The target was DNA polymerase IV 1 from Enterobacterales.

Target sequence: MFALIDVNGMYAACESAFRPDLASRAVCCLSNNDGAIVARNRLAKLAGLKMGEPYFKARPLIEAHNVAVFSSNYTLYASMSARFAAVVESLSSRVEQYSIDELFVDCRGMETAMNLEAFGHQLRREVQRHTTLTCGVGVSFTKTLAKLCNHAAKTWPATRGVVALTDERRLHKLMAILPAAEVWGVGRRISARLETMGIRTALDLMRADTRFIRSNFSVTLERTVRELRGEICFGLDENPATKQQIGGTAEFGKNRTLS

Starting binder sequence: MKKYLTLEFRKDFVRKAVEAAGKSKYINGSKPELSVEALEKHFSKEELIVVLDVYIKMYKKAIKEGDIEKAKNLKKQIKKLLKKFQ

Predicted starting complex, target first:
């Protein structure tokens, strides 16, 4: 069993944490003083601000909705990320900080002592209590499945920010409604190739012949398929490899910072 | 518990986070104020003493640099913290 904890709108939330008059305002962060939007809180999303949009293009919406705009303060975000990680580490012995705003927890051996959905709610409460930061929590058999559960936790309010799925039927139902591109390690280029082969959903990918995937794609994608089936192929600090960063063609992973 | 949750480590993280938050660059309109009320639910008394120390240092720097708006806000927050420790 693995959990993924993912902070909502990390940079914007960090700026709000110290400023109570921002609690009810839309907040966004720019990559630099005149750069592009790299973080939004919920109200900024609702106002229509888009990730990656240049500040000058977003100005009309910013003014119309009284959006508070900050230049990114990575010293603050790194400090808050360290506190976020320390809180999670106080509740679990096996933690990987995957990015500035994402942590994996290895929950193997914990299932006998506690309900993992309740553990997910405990993580969410304690992180919020000690940092103000709101997070989504996904729990399942593998890191890949935990990321899918976390996507559901952040997408559907009825989840109350925690999705813990160990029931095969419910996991298949979730995978049936998610595109293959939502699977960790499956980028735009891999997804496009999969579609030409009739593999459109995460469920289609989970059901694909592993030898076919290994031969036509990679060992890494074959391991991802096995993880979708519930087989642990990535432990702590083991992630889908990507070397596509060398030409700017890499679309794998969610690591946006040098954390 | 991991070493990151010792009182010494938590105080160091608070010092760095509050100092960094005071340096955030606000791009449009009136600058949102730092506030001790935002912090008291999330930091222990020992950590809030560190916040007080940081606010005092930032206040002195704001006075030296002539940043009247920042100095007024920090003085207000320092007073609020001192009342809570009485």
């Amino acid at each position: 069993m693995f959990a993924l904890i993912d902070v909502n709108g990390m940079y914007a939330a960090c700026e709000s944490a110290f400023r109570p008059d921002l609690a009810s305002r839309a907040v966004c962060c720019l990559s630099n003083n005149d750069g592009a939007i790299v973080a939004r809180n919920r109200l900024a999303k609702l106002a229509g601000l888009k990730m990656g949009e240049p500040y000058f293009k977003a100005r009309p919406l910013i003014e119309a909705h009284n959006v508070a705009v900050f230049s990114s303060n990575y010293t603050l975000y790194a400090s808050m990320s360290a506190r976020f990680a320390a809180v999670v580490e106080s509740l679990s012995s096996r933690v990987e900080q995957y990015s500035i705003d994402e942590l994996f927890v290895d929950c193997r051996g914990m299932e006998t002592a506690m309900n993992l959905e309740a553990f997910g709610h405990q993580l969410r409460r304690e992180v919020q209590r000690h940092t103000t930061l709101t997070c989504g929590v996904g729990v399942s058999f593998t890191k890949t499945l935990a990321k899918l559960c976390n996507h559901a936790a952040k997408t559907w309010p009825a989840t109350r920010g925690v999705v813990a799925l160990t029931d095969e039927r419910r996991l298949h139902k979730l995978m049936a409604i998610l595109p293959a591109a939502e699977v960790w390690g499956v980028g735009r280029r891999i997804s496009a190739r999969l579609e030409t082969m009739g593999i459109r959903t995460a469920l289609d990918l989970m059901r694909a012949d592993t030898r076919f995937i290994r031969s036509n794609f990679s060992v890494t994608l074959e391991r991802t398929v096995r993880e979708l089936r519930g087989e642990i192929c990535f432990g702590l600090d083991e992630n889908p490899a990507t070397k596509q960063q060398i030409g700017g063609t890499a679309e794998f992973g969610k690591n946006r910072t040098l954390s | 518990m991991k070493k990151y949750l010792t009182l010494e480590f938590r105080k160091d993280f608070v010092r760095k986070a509050v100092e960094a938050a005071g340096k955030s660059k606000y791009i449009n309109g009136s600058k949102p104020e730092l506030s001790v009320e935002a912090l008291e639910k999330h930091f222990s008394k020992e950590e809030l003493i560190v916040v007080l120390d940081v606010y005092i240092k930032m206040y002195k720097k704001a006075i030296k640099e002539g940043d009247i708006e920042k100095a007024k806000n920090l003085k207000k927050q320092i007073k609020k913290l001192l009342k809570k420790f009485q």

Nothing was tested at the bench; all structures and effects on binding were computed.

## Candidate 1: F13→L/H42→I

In the binder's first helix, F13 only grazed target S79. H42, in its second helix, lay against target R129 and T132 and hydrogen-bonded to the backbone of Q128 and R129. The F13→L/H42→I form was predicted to grip the target more tightly and became the parent sequence.

L13 packed against target A82 and R83. I42 settled along target R129, H130, T131 and T132, and its backbone hydrogen-bonded to R83. Binder P32 and A38 lost their packing on target F70 and F18, respectively. The aliphatic side chains probably fitted these surfaces better than the rings had, although neither replacement could be credited alone.

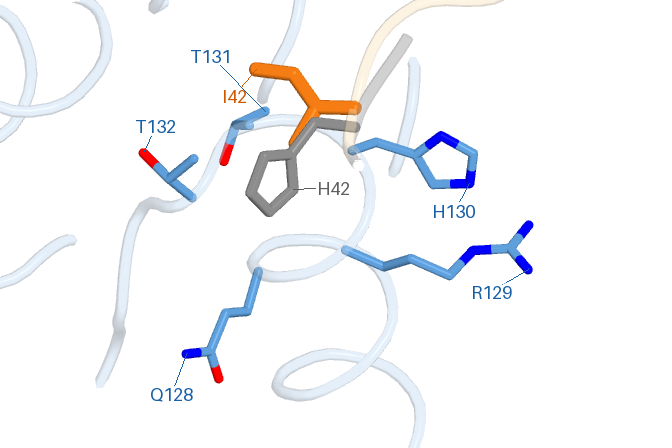
H42→I beside target Q128 to T132, with the old side chain gray, the new one orange and target residues blue. The close-ups each come from a single predicted structure, whose polar contacts are dashed; some don't hold up in repeat predictions, and the text doesn't count them.

## Candidate 2: S24→W/S35→D

Both positions lay in the binder's long loop. S24 hydrogen-bonded to target E15 and N73 and touched F70, while S35 made a backbone hydrogen bond with target F18 and rested on P20. The variant's predicted binding fell far below that of the parent sequence.

No reliable bound arrangement emerged. Tryptophan may have been too large for the polar site that serine occupied, and aspartate may have disturbed the close backbone approach to target F18.

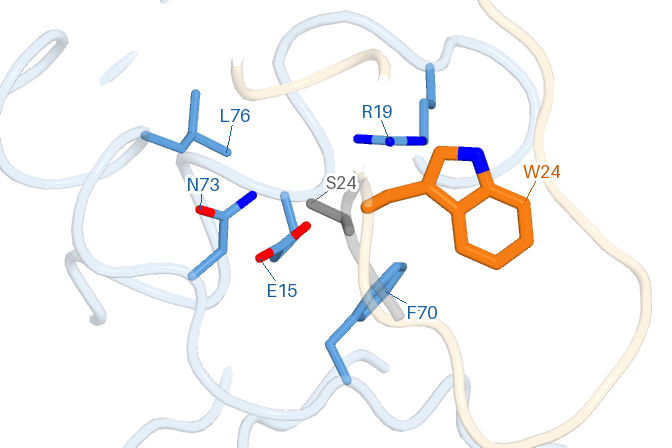
S24→W with target E15, R19, F70, N73 and L76.

## Candidate 3: E37→Q

E37, in the binder's second helix, made only marginal contact with target P20. With E37→Q, the binder's modelled hold on the target loosened, and the replacement was dropped.

Q37 had no persistent partner. The backbone of binder A17 gained a hydrogen bond to target S79, but binder L5 left target A86, and binder K31 came close to the similarly charged target R19. Removing a negative charge may have made this basic neighborhood less favorable.

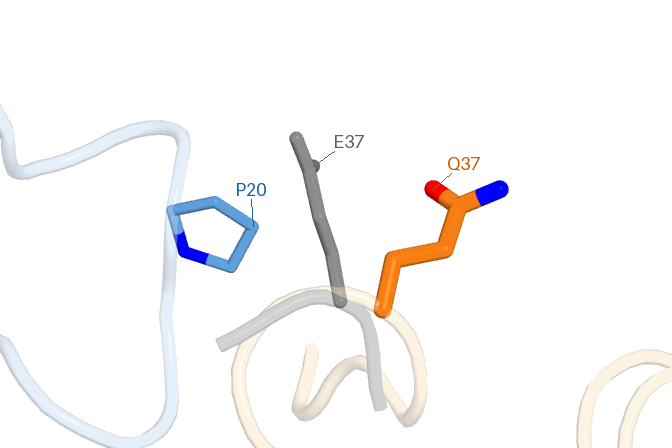
E37→Q near target P20.

## Candidate 4: A21→V/P32→F

Binder A21, in the first helix, packed against target F18 and L76, with its backbone hydrogen-bonded to R19. P32, in the long loop, rested on target R19 and L22. The prediction marked A21→V/P32→F as affinity-lowering, and the parent sequence was retained.

V21 kept the packing but lost the hydrogen bond, and F32 touched only target R19. Binder L34 also left target R19, and the backbone bond between binder S35 and target F18 disappeared. New contacts near the binder's N-terminus evidently did not compensate. Added bulk, or the loss of proline's rigidity, may have displaced the loop.

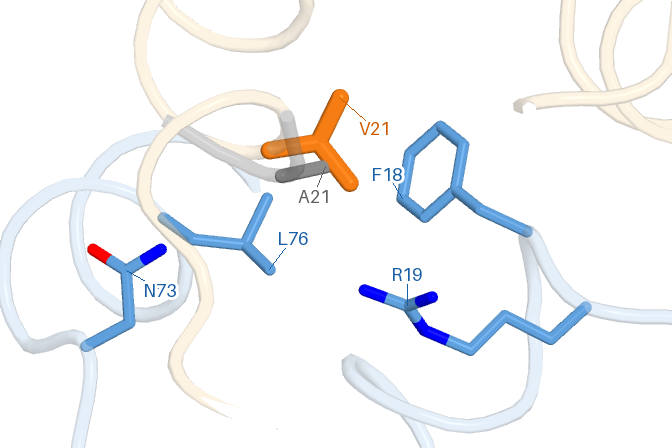
A21→V with target F18, R19, N73 and L76.

## Candidate 5: A20→V/S24→K

A20, in the binder's first helix, sat against target T75 and L76 and hydrogen-bonded through its backbone to N73. Binder S24 bonded to target E15 and N73 beside F70. The computed classification of A20→V/S24→K was strongly affinity-reducing, and neither replacement was kept.

The complex could not be modelled with confidence. Both replacements enlarged small residues next to target N73, so crowding was a plausible cause, even though lysine could in principle pair with target E15.

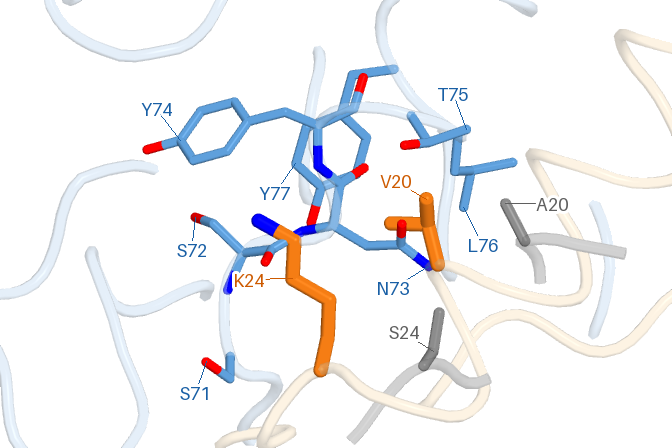
A20→V/S24→K laid onto the pose of the parent sequence, beside target S71 to Y77.

## Candidate 6: F9→Y

F9, in the binder's first helix, had no consistent contact with the target. In terms of predicted binding, F9→Y was an improvement, and it was carried forward with F13→L/H42→I as the new parent sequence.

Y9 brushed target A82 and A86. The added hydroxyl may have suited a partly exposed position while preserving the aromatic ring, but such light contacts did not fully explain the gain.

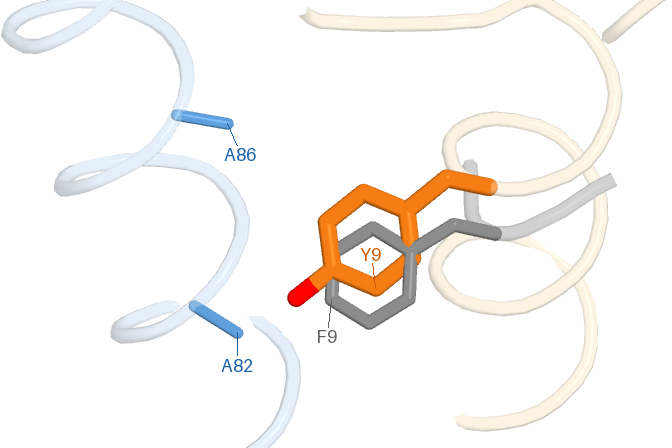
F9→Y near target A82 and A86.

## Candidate 7: I42→Y

Binder I42 packed along target R129 to T132, with a backbone hydrogen bond to R83. The I42→Y form was expected to grip the target less tightly than the parent sequence and was set aside.

Y42 touched target Q128, R129 and T132 but lost H130, T131 and the bond to R83, while binder P32 regained target F70. The footprint resembled that of the original histidine, suggesting that a flat ring fitted this site less well than a compact, branched side chain.

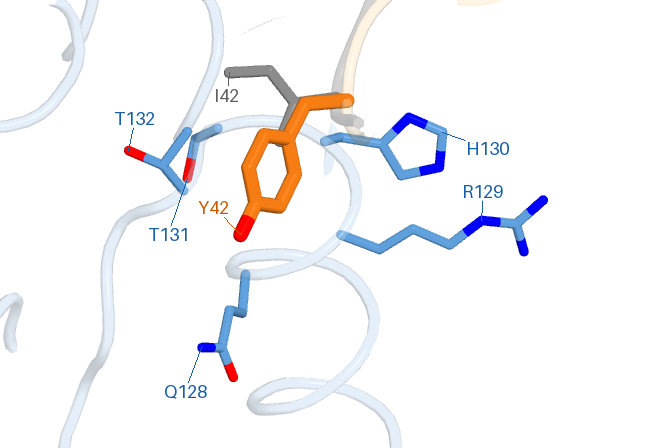
I42→Y beside target Q128 to T132.

## Candidate 8: E47→D

E47, in the binder's third helix, formed a salt bridge with target R83. The E47→D variant's computed binding underperformed the parent sequence by a wide margin.

D47 scarcely reached target R83. Some loop contacts formed at target V69 and F70, but binder A21 left target L76, and binder S30 and S35 lost backbone hydrogen bonds to target R25 and F18, respectively. Because aspartate kept the charge but was a methylene shorter, the salt bridge appeared to depend on glutamate's reach.

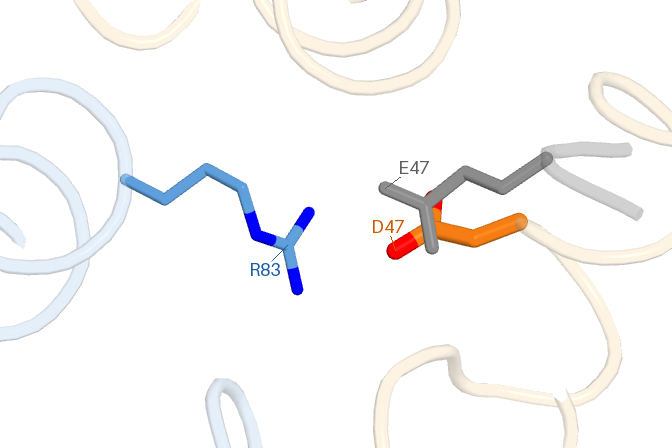
E47→D opposite target R83.

## Candidate 9: L5→E/E33→K

L5, near the binder's N-terminus, packed against target A86. E33, in the long loop, lightly touched target F18, R19 and D21. With L5→E/E33→K, the predicted hold on the target was essentially unchanged, and the parent sequence stayed in place.

E5 made no lasting contact, while K33 hydrogen-bonded to target D21 through its backbone. Either both positions mattered little, or a loss at one offset a gain at the other.

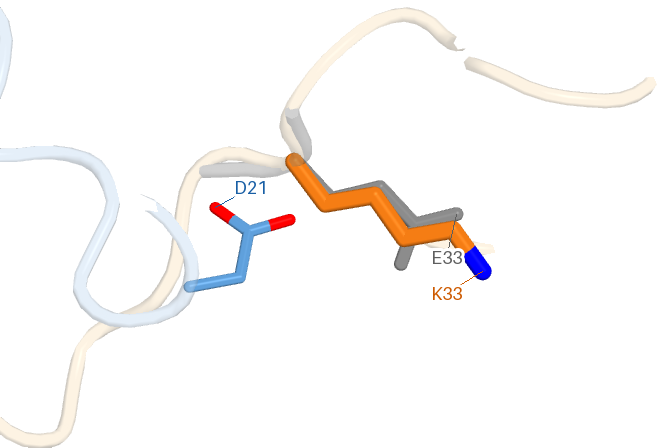
E33→K near target D21.

## Candidate 10: S24→N/K41→R

Binder S24 hydrogen-bonded to target E15 and N73 and lay against F70. K41, in the binder's second helix, only skimmed target R129. S24→N/K41→R was annotated as sharply affinity-lowering in the prediction and was not retained.

N24 stayed on target F70 but bonded to R19 in place of E15 and N73, and binder A21 lost target L76. R41 remained as peripheral as the lysine. The altered bonding made position 24 the likelier cause, suggesting that a longer polar side chain could not reproduce serine's geometry.

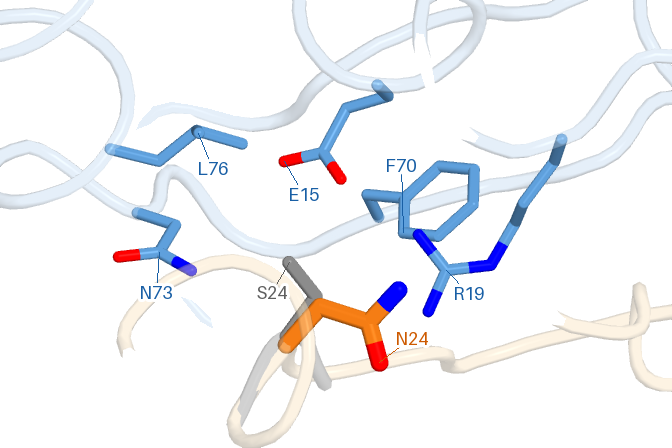
S24→N with target E15, R19, F70, N73 and L76.

## Candidate 11: L34→Y

L34, in the binder's long loop, packed against target R19. L34→Y was classified as causing a large drop in predicted affinity, so leucine was kept.

Y34 lost target R19 and barely met F18. Neighboring binder S35 lost its backbone bond to target F18, and binder I42 left target R129, although binder F43 gained contact with target F18. The larger ring probably could not sit where leucine had and shifted the end of the loop.

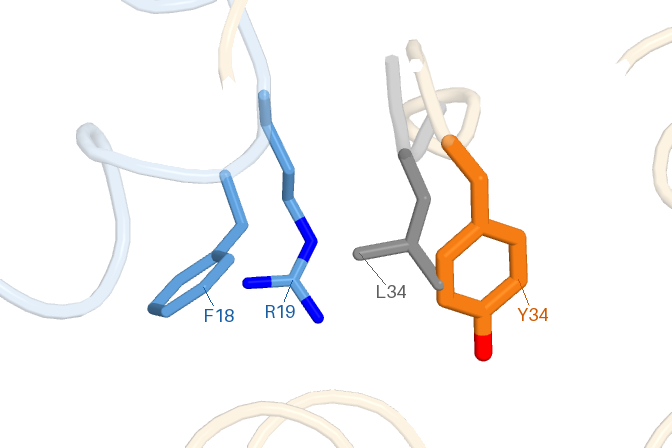
L34→Y with target F18 and R19.

## Candidate 12: Y9→I/E47→L

Binder Y9 lay lightly against target A82 and A86, and binder E47 was paired with target R83. For modelled binding, Y9→I/E47→L was a long step backward from the parent sequence.

Neither new residue held a steady contact. Binder I42 lost target R83, R129 and H130, while binder K2 and K3 picked up contacts around target E89 to L91. Leucine could not form the salt bridge, which probably accounted for much of the decline, though losing the ring at position 9 may have contributed.

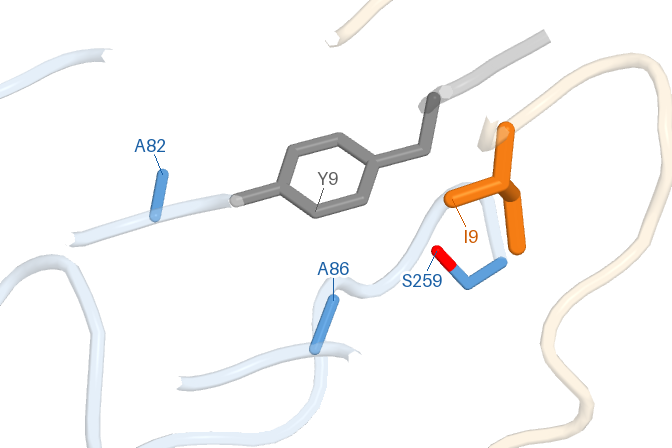
Y9→I with target A82, A86 and S259.

## Candidate 13: I42→K

Binder I42 covered target R129 to T132 and bonded through its backbone to R83. The I42→K form was predicted to grip the target far less tightly and was discarded.

K42 kept only target T132, and binder R10 came close to the like-charged target R83. Binder A17 and P32 gained packing on target F18 and F70, respectively. A flexible, positive side chain was probably a poor match for a site flanked by arginines, where isoleucine had offered compact nonpolar packing.

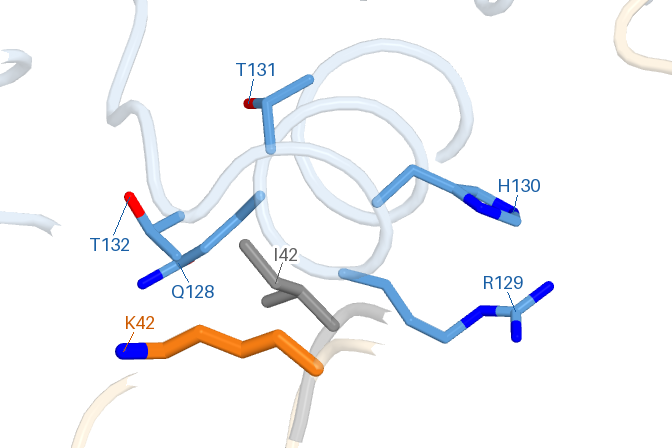
I42→K beside target Q128 to T132.

## Candidate 14: K23→H/E33→Q

K23, at the end of the binder's first helix, grazed target N73, and binder E33 grazed target F18, R19 and D21. The variant's expected binding fell well short of the parent sequence, which was retained.

H23 and Q33 made much the same faint contacts, with Q33 also brushing target P20. The contacts did not explain so large a decline.

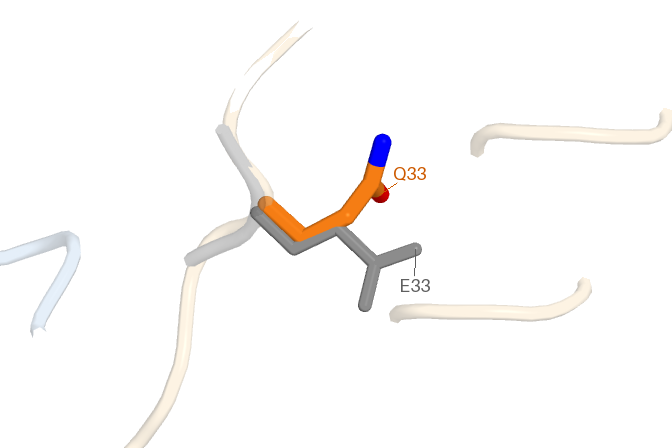
E33→Q, with no target residue close enough to be drawn.

## Candidate 15: N28→S/E47→I

N28, in the binder's long loop, packed against target I62 and V69, and binder E47 supplied the salt bridge to target R83. With N28→S/E47→I, the computed hold on the target loosened greatly, and both replacements were dropped.

S28 only skirted target Y55, I62 and V67 to V69, and I47 had no stable partner. Binder I42 lost target R83 and T131, despite added packing elsewhere on target F18 and F70. The result was consistent with a need for glutamate at position 47, but the smaller residue at position 28 may also have cost packing.

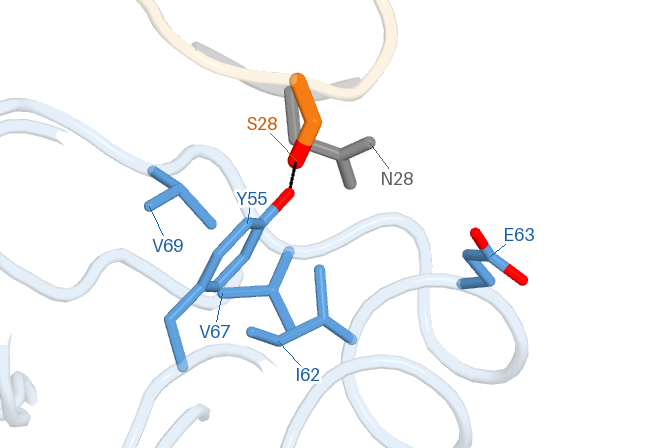
N28→S with target Y55, I62, E63, V67 and V69.

## Candidate 16: S24→A/F43→I

Binder S24 bonded to target E15 and N73 next to F70. F43, just after the binder's second helix, packed against target R83. The prediction annotated S24→A/F43→I as strongly affinity-lowering, and the parent sequence stood.

A24 still touched target F70 but had no hydroxyl for hydrogen bonding, and I43 hardly reached target R83. Binder A17 gained target F18, but binder A21, L34 and I42 lost their links to target L76, R19 and R83, respectively. Small size alone may have been insufficient at position 24, and the ring lost from beside the arginine could equally have mattered.

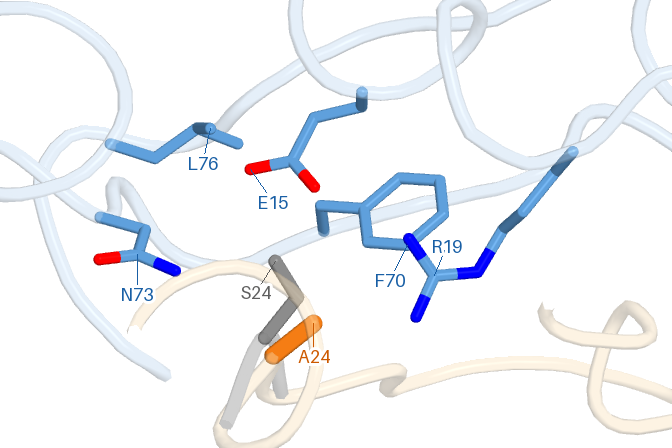
S24→A with target E15, R19, F70, N73 and L76.

## Final design and target preferences

The best design was candidate 6, carrying F9→Y/F13→L/H42→I. It was predicted to bind far better than the starting binder, with a confidently modelled interface.

Final binder sequence: MKKYLTLEYRKDLVRKAVEAAGKSKYINGSKPELSVEALEKIFSKEELIVVLDVYIKMYKKAIKEGDIEKAKNLKKQIKKLLKKFQ

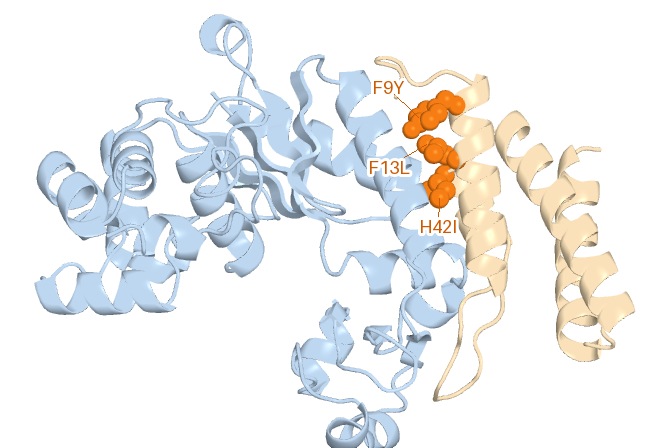
The final complex, with the target pale blue, the binder pale orange and side chains that differ from the start shown as orange spheres.

Around target R83 and R129 to T132, the predictions favored a compact, branched hydrophobic residue at binder position 42 and a glutamate at 47 long enough to form the salt bridge. Tyrosine or lysine at 42 and aspartate at 47 each lowered predicted binding when introduced alone. Tyrosine was preferred to phenylalanine at 9, while the support for leucine at 13 and phenylalanine at 43 came only from paired replacements.

Along target E15 to L22 and N73 to L76, the predictions favored small residues and a closely fitted loop: alanine at binder positions 20 and 21, serine at 24, proline at 32, leucine at 34 and serine at 35. Every candidate that replaced binder S24 fared far worse, suggesting a need for a short hydroxyl-bearing side chain, although each carried a second replacement. Binder K25 and I27, whose backbones paired with target S71 and V69, were never varied, nor was binder Y26 against target F70.

Overall, the predictions argued against adding bulk at these close contacts, placing positive charge at position 42, or shortening or removing the acid at 47. They also favored caution at the edge of the interface, where even the conservative E37→Q weakened modelled binding.